Scientist: The target is a DUF1064 domain-containing protein from Clostridiaceae: MYFRSQLECKRYCQLKILCSNGEIAGFVLQPEFILQEGNDENRGITYKADFLILNKDGSYSVEDTKGYESQQWKRTLKQFKLRYPEIDLKILKEV

The starting minibinder is: QYEEIMKKMIKEFKETGEVSEETIQKLKDLAESSPGFVFTIKDKNGKKFEFNPEKQKEISFPEFIKMLAILAIRLNQ

Predicted starting complex, target first:
Amino acid sequence: MYFRSQLECKRYCQLKILCSNGEIAGFVLQPEFILQEGNDENRGITYKADFLILNKDGSYSVEDTKGYESQQWKRTLKQFKLRYPEIDLKILKEV
Amino acid sequence: QYEEIMKKMIKEFKETGEVSEETIQKLKDLAESSPGFVFTIKDKNGKKFEFNPEKQKEISFPEFIKMLAILAIRLNQ
């Protein structure tokens, strides 16, 4: 299991503890979201977050750990919020 | 085949709160049939979410399937 950063690894360890303590129902690694559909000539645009967290009440949230924000990341975030306005996406700069 | 098995998974969970061992095994066989396989959940607007079972090593495959069922139902409410 590879993590891109220490921040992602640290959050993963926290989520394991929360799950084992029964504070969350579970979590999924690296959920991938379609931002723009592809076709025969063009690949679509996707965004891969770090975690999807399922709460015990059936609600969920999506987390992405970022130590640095690029212009590309800001565009990705805008596309995500436009397509998935109902999803609680949290950007974690430290854990 | 994939869509039919996924629909059965969701139906079983809605009706009983469980996914049968037969359905879980079919999904496991399907996931193992090709490298890079991902499960896809669509919401009510047709938006797609992908989940890679290779990234879910911290929970058992039956629990991962249960989570997918819950998410599929939740995303279509």
């Amino acid at each position: 299991m590879y993590f891109r950063s220490q921040l992602e690894c640290k959050r993963y360890c926290q989520l394991k503890i929360l799950c084992s303590n029964g504070e969350i129902a579970g979590f999924v690694l690296q959920p991938e979201f379609i931002l723009q559909e592809g076709n025969d000539e063009n690949r679509g645009i996707t965004y891969k977050a770090d975690f999807l967290i399922l709460n015990k009440d059936g609600s969920y949230s999506v987390e992405d750990t970022k130590g640095y924000e690029s212009q590309q990341w800001k565009r990705t975030l805008k596309q995500f919020k436009l397509r998935y306005p109902e999803i609680d996406l949290k950007i974690l700069k430290e854990v | 085949q994939y869509e039919e098995i996924m629909k059965k998974m969701i139906k079983e969970f809605k009706e009983t709160g469980e996914v049968s061992e037969e359905t879980i095994q079919k999904l496991k066989d399907l996931a193992e049939s090709s490298p890079g396989f991902v499960f896809t959940i669509k919401d009510k607007n047709g938006k797609k979410f992908e989940f890679n079972p290779e990234k879910q090593k911290e929970i058992s495959f039956p629990e991962f399937i249960k989570m997918l069922a819950i998410l599929a139902i939740r995303l279509n409410q």

All structures and binding outcomes here are predictions, untested by experiment.

What happens with Lys47→Asn, in the binder's second strand, and Glu58→Gly, in a loop?

Colleague: The starting design has no reliable pose, so the old contacts are unknown. The pair ranks better and becomes the current lead. Asn47 rests against target Tyr84, and binder Gly58's backbone hydrogen-bonds to target Lys16. Glycine's flexibility may help the loop settle, but either change could be responsible.

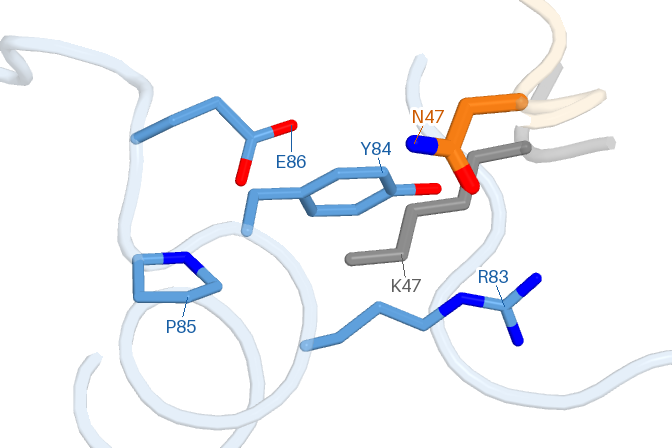
Lys47→Asn, with the old side chain gray, the new one orange, and target Arg83, Tyr84, Pro85 and Glu86 blue. The close-ups each come from a single predicted structure, whose polar contacts are dashed; the description keeps to bonds found in a majority of the models.

Scientist: What about Gln56→Val in the loop with Leu75→Phe in the third helix?

Colleague: Gln56 touches target Leu29 and hydrogen-bonds to its backbone, while Leu75 meets target Tyr60. Predicted binding is weaker, with no dependable pose. Valine's side chain cannot make that bond, and phenylalanine may crowd its site.

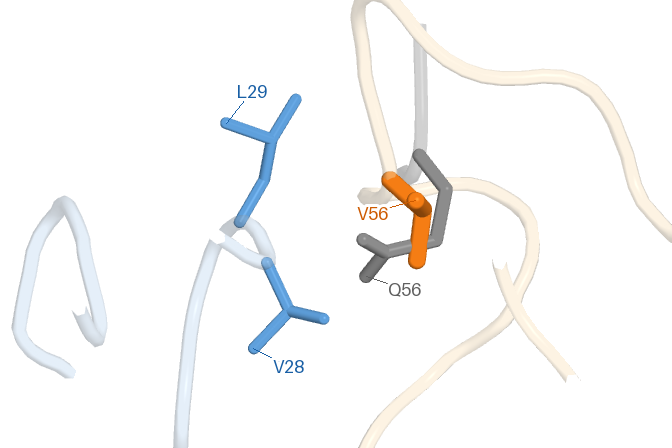
Gln56→Val overlaid on the earlier pose, beside target Val28 and Leu29.

Scientist: And Phe49→Glu in the strand with Arg74→Tyr in that helix?

Colleague: Phe49 lies against target Phe33, Leu52, Tyr60 and Ile87. Arg74 touches target Gly58 and hydrogen-bonds to target Asn55's backbone. This variant ranks worse and cannot be placed confidently. Burying a charge among hydrophobic residues is probably costly, though the tyrosine may contribute.

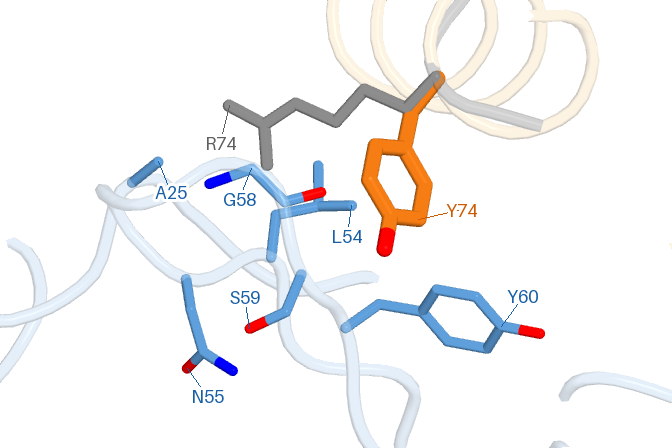
Arg74→Tyr overlaid on the earlier pose, near target Leu54, Asn55 and Gly58.

Scientist: How about Phe49→Ile with Arg74→Lys?

Colleague: Starting from those same contacts, predicted binding is far stronger, and both changes are kept. Ile49 sits among target Pro31, Phe33, Leu52 and Tyr60, and Lys74 lies along target Leu54 and Gly58, although the loop's bond to target Lys16 drops out. Isoleucine may fit the patch better than a ring, but this round cannot separate the changes.

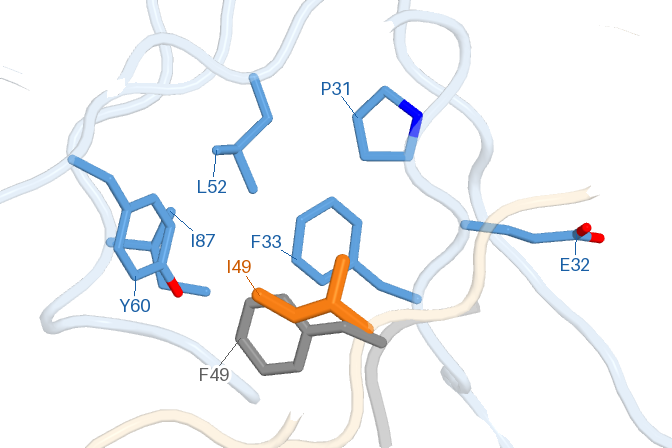
Phe49→Ile among target Pro31, Phe33, Leu52 and Tyr60.

Scientist: What does Ile49→Arg do?

Colleague: It replaces the isoleucine on that hydrophobic patch and is predicted to impair binding severely. No convincing pose emerges, probably because a long, charged side chain suits the nonpolar surface poorly.

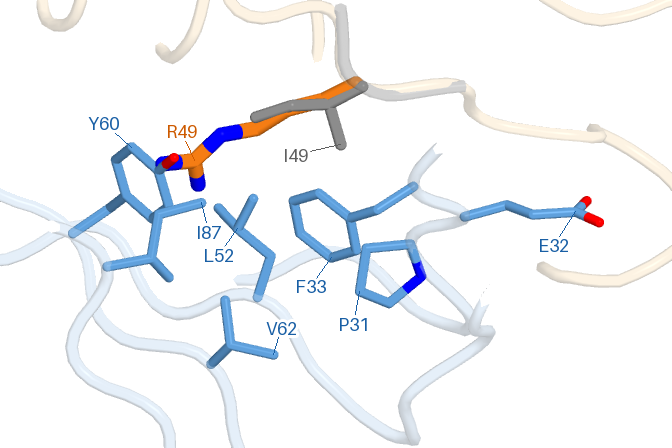
Ile49→Arg overlaid on the earlier pose, near target Phe33, Leu52 and Tyr60.

Scientist: And the opposite charge, Ile49→Glu?

Colleague: The same packing is at stake, and the variant ranks far worse, again without a reliable pose. Stripping water from either charge here seems too costly.

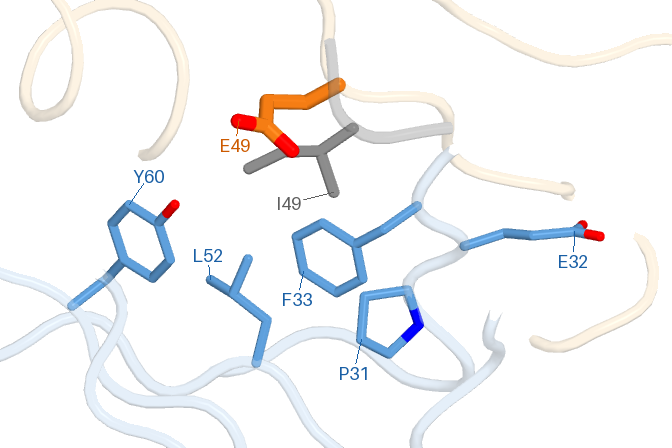
Ile49→Glu overlaid on the earlier pose, near target Pro31, Phe33 and Leu52.

Scientist: What about Lys57→Ala in the loop with Leu71→Gln in the third helix?

Colleague: Lys57 only grazes target Met1, Tyr2, Tyr12 and Leu29, while Leu71 nestles against target Val28, Leu52 and Leu54. The pair greatly underperforms in silico, and its placement is uncertain. A polar glutamine on that hydrophobic surface is the likelier cause, though neither change is isolated.

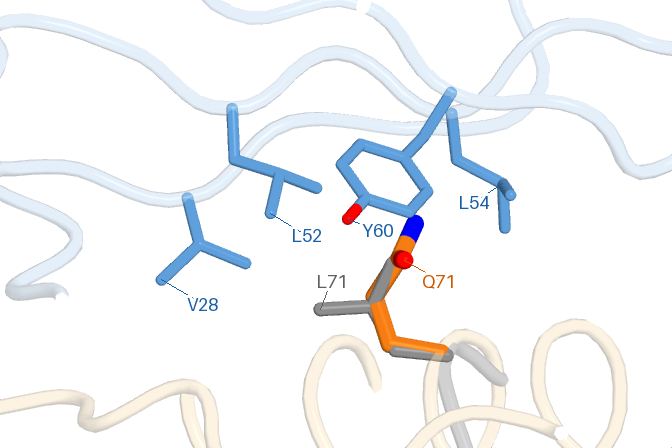
Leu71→Gln overlaid on the earlier pose, beside target Val28, Leu52 and Leu54.

Scientist: How does Gln56→Val fare alone?

Colleague: Gln56 holds target Leu29 by packing and a hydrogen bond, and replacing it is predicted to impair binding. Valine finds no lasting contact, and binder Leu71 parts from target Leu54. The glutamine's amide probably anchors the loop.

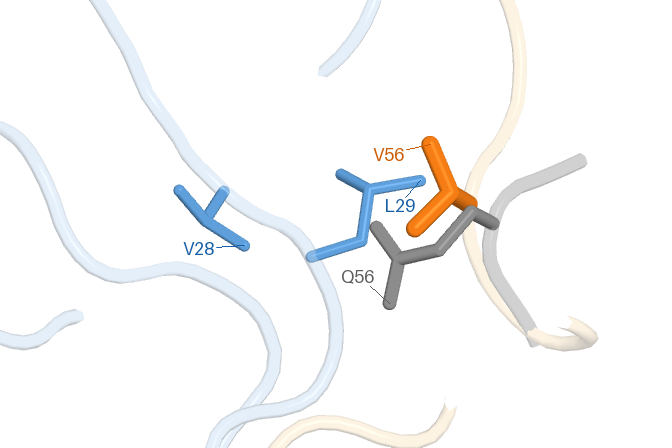
Gln56→Val beside target Val28 and Leu29.

Scientist: And Ile49→Phe, with binder Lys74 still in place?

Colleague: Ile49 contacts target Pro31, Phe33, Leu52 and Tyr60. With phenylalanine, predicted binding is much weaker. The ring reaches target Ile87 but gives up Pro31 and Leu52, while binder Lys57 picks up target Met1. Shape apparently matters as well as hydrophobicity, which suggests that isoleucine was important to the fourth round's gain.

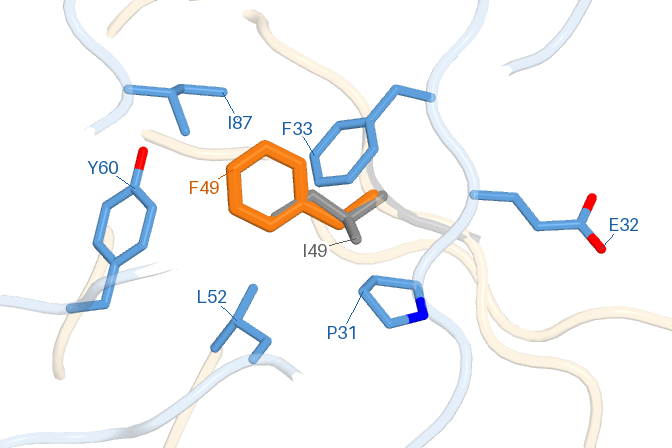
Ile49→Phe among target Phe33, Tyr60 and Ile87.

Scientist: What about Asn45→Lys, in a loop, with Ile49→Lys?

Colleague: Asn45 just brushes target Glu86, and Ile49 occupies the hydrophobic patch. The variant ranks far worse, with no trustworthy pose. That matches the other charges at binder position 49, though Lys45's share is unknown.

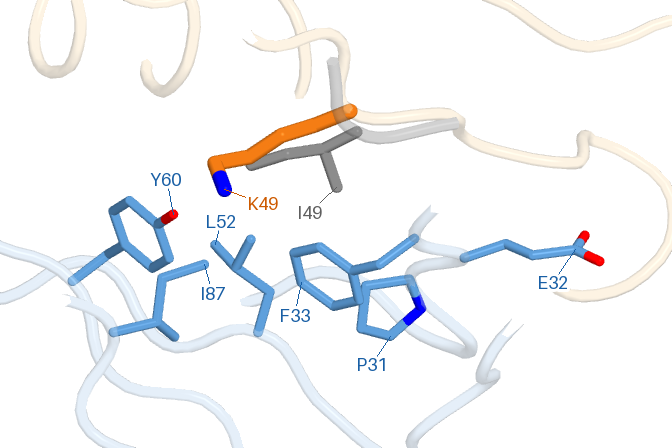
Ile49→Lys overlaid on the earlier pose, near target Phe33, Leu52 and Tyr60.

Scientist: And Asn47→Asp with Gln56→Leu?

Colleague: In the current lead, Asn47 touches target Tyr84 and hydrogen-bonds to target Glu86, while Gln56 bonds to target Leu29. Predicted binding is far weaker, and the pose is unresolved. Aspartate may repel that glutamate, and leucine lacks glutamine's amide, so both could contribute.

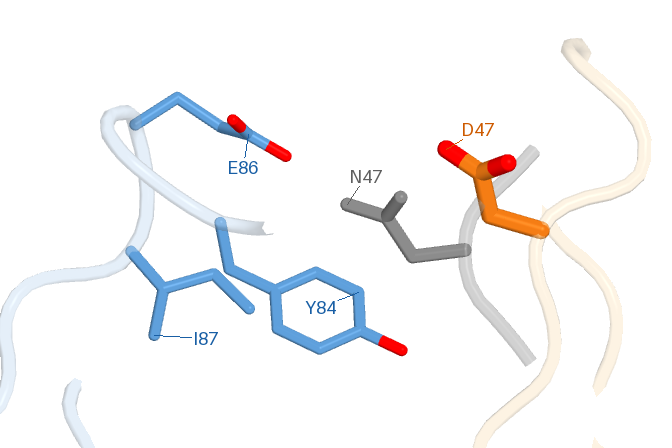
Asn47→Asp overlaid on the earlier pose, near target Tyr84, Glu86 and Ile87.

Scientist: What does Glu50→Lys do in the strand?

Colleague: Glu50 pairs backbone to backbone with target Glu32, bringing two negative side chains close. The change is predicted to improve binding and joins the current lead. Lys50 keeps the pairing and leans on target Ile34. Binder Asn47 gains a hydrogen bond to target Arg83, and binder Lys48's backbone gains one to target Tyr84, though binder Leu71 leaves target Leu54. Relief of charge repulsion is the likely reason.

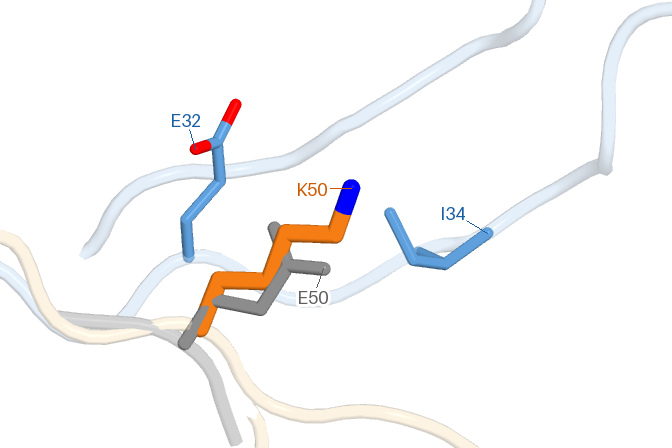
Glu50→Lys beside target Glu32 and Ile34.

Scientist: And Phe64→Leu in the third helix?

Colleague: Phe64 rests on target Val28. The variant ranks about the same, so phenylalanine stays. Leucine hardly reaches that valine, suggesting that close packing here matters little.

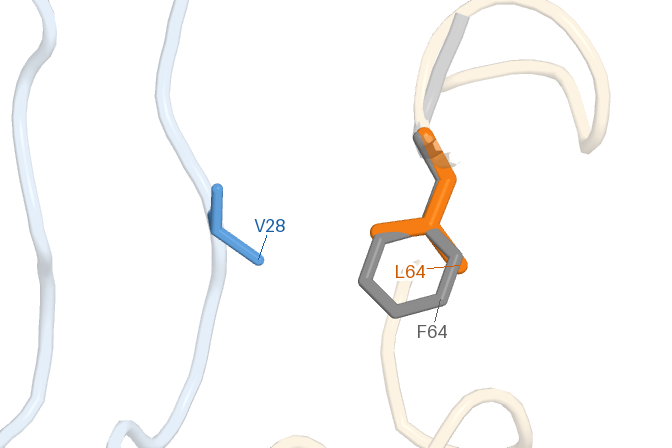
Phe64→Leu beside target Val28.

Scientist: How about Lys57→Ile?

Colleague: Lys57 now lies against target Met1 and Leu29, with its backbone hydrogen-bonded to target Tyr12. The variant outperforms the current lead in silico and replaces it. Ile57 keeps that bond and the contact with target Leu29. A nonpolar side chain may suit the leucine better, but no new contact explains the gain.

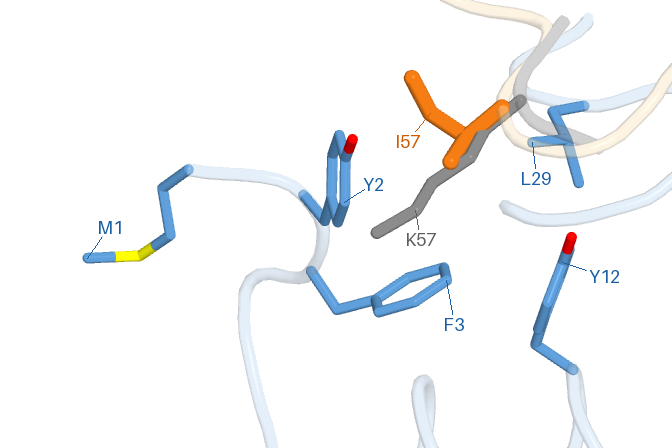
Lys57→Ile near target Met1, Tyr12 and Leu29.

Scientist: What does Gln56→Val do next to that isoleucine?

Colleague: Gln56 still bonds to target Leu29's backbone, and the variant ranks far worse. Valine touches target Val28, but the loop loses its backbone bonds to target Tyr12 and Lys16, both present in the current lead, and binder Ile59 leaves target Phe27. The glutamine seems to position its neighbours too.

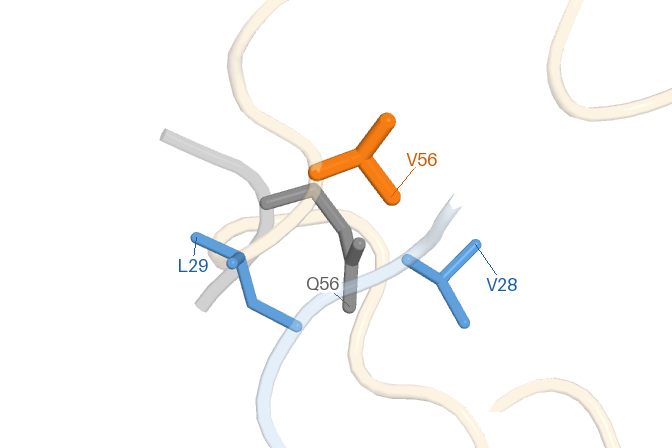
Gln56→Val with target Val28 and Leu29.

Scientist: And Lys55→Phe in the same loop?

Colleague: Lys55 lies against target Gln30. Predicted binding is weaker with phenylalanine, so lysine stays. The ring touches the same residue, and the contacts leave the decline unexplained.

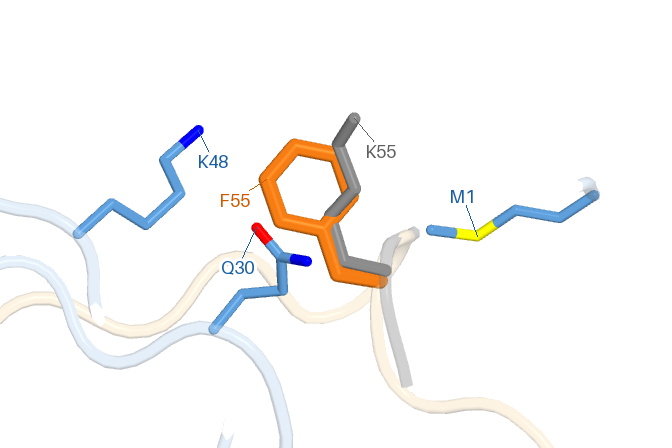
Lys55→Phe near target Met1, Gln30 and Lys48.

Scientist: Which design ranks best overall?

Colleague: The one carrying Lys47→Asn, Phe49→Ile, Glu50→Lys, Lys57→Ile, Glu58→Gly and Arg74→Lys. It ranks far better than the start and has a confidently predicted interface: QYEEIMKKMIKEFKETGEVSEETIQKLKDLAESSPGFVFTIKDKNGNKIKFNPEKQIGISFPEFIKMLAILAIKLNQ

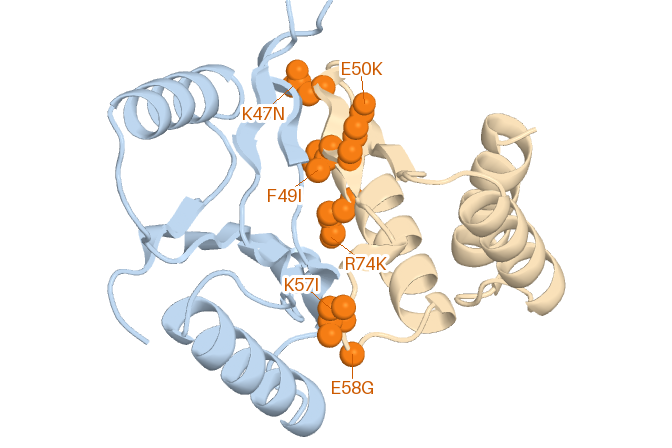
The final complex, with the target pale blue, the binder pale orange and side chains that differ from the start as orange spheres.

Scientist: So what does this target want from a binder?

Colleague: The predictions favor a strand that pairs with the backbone of target Glu32 and Ile34. It carries isoleucine at 49 against target Phe33, lysine at 50 beside that glutamate, and asparagine at 47 by target Arg83 and Tyr84.

In the binder's loop, they favor Gln56 for its hydrogen bond to target Leu29, followed by Ile57 and Gly58, whose backbones reach target Tyr12 and Lys16. On the binder's helix, nonpolar Met67, Ile70, Leu71 and Leu75 cover target Val28, Leu52, Leu54 and Tyr60, though their individual importance is unresolved.

They disfavor a charge or phenylalanine at binder position 49, glutamate at 50, phenylalanine at 55, a nonpolar replacement at 56 and, less certainly, a polar residue at 71.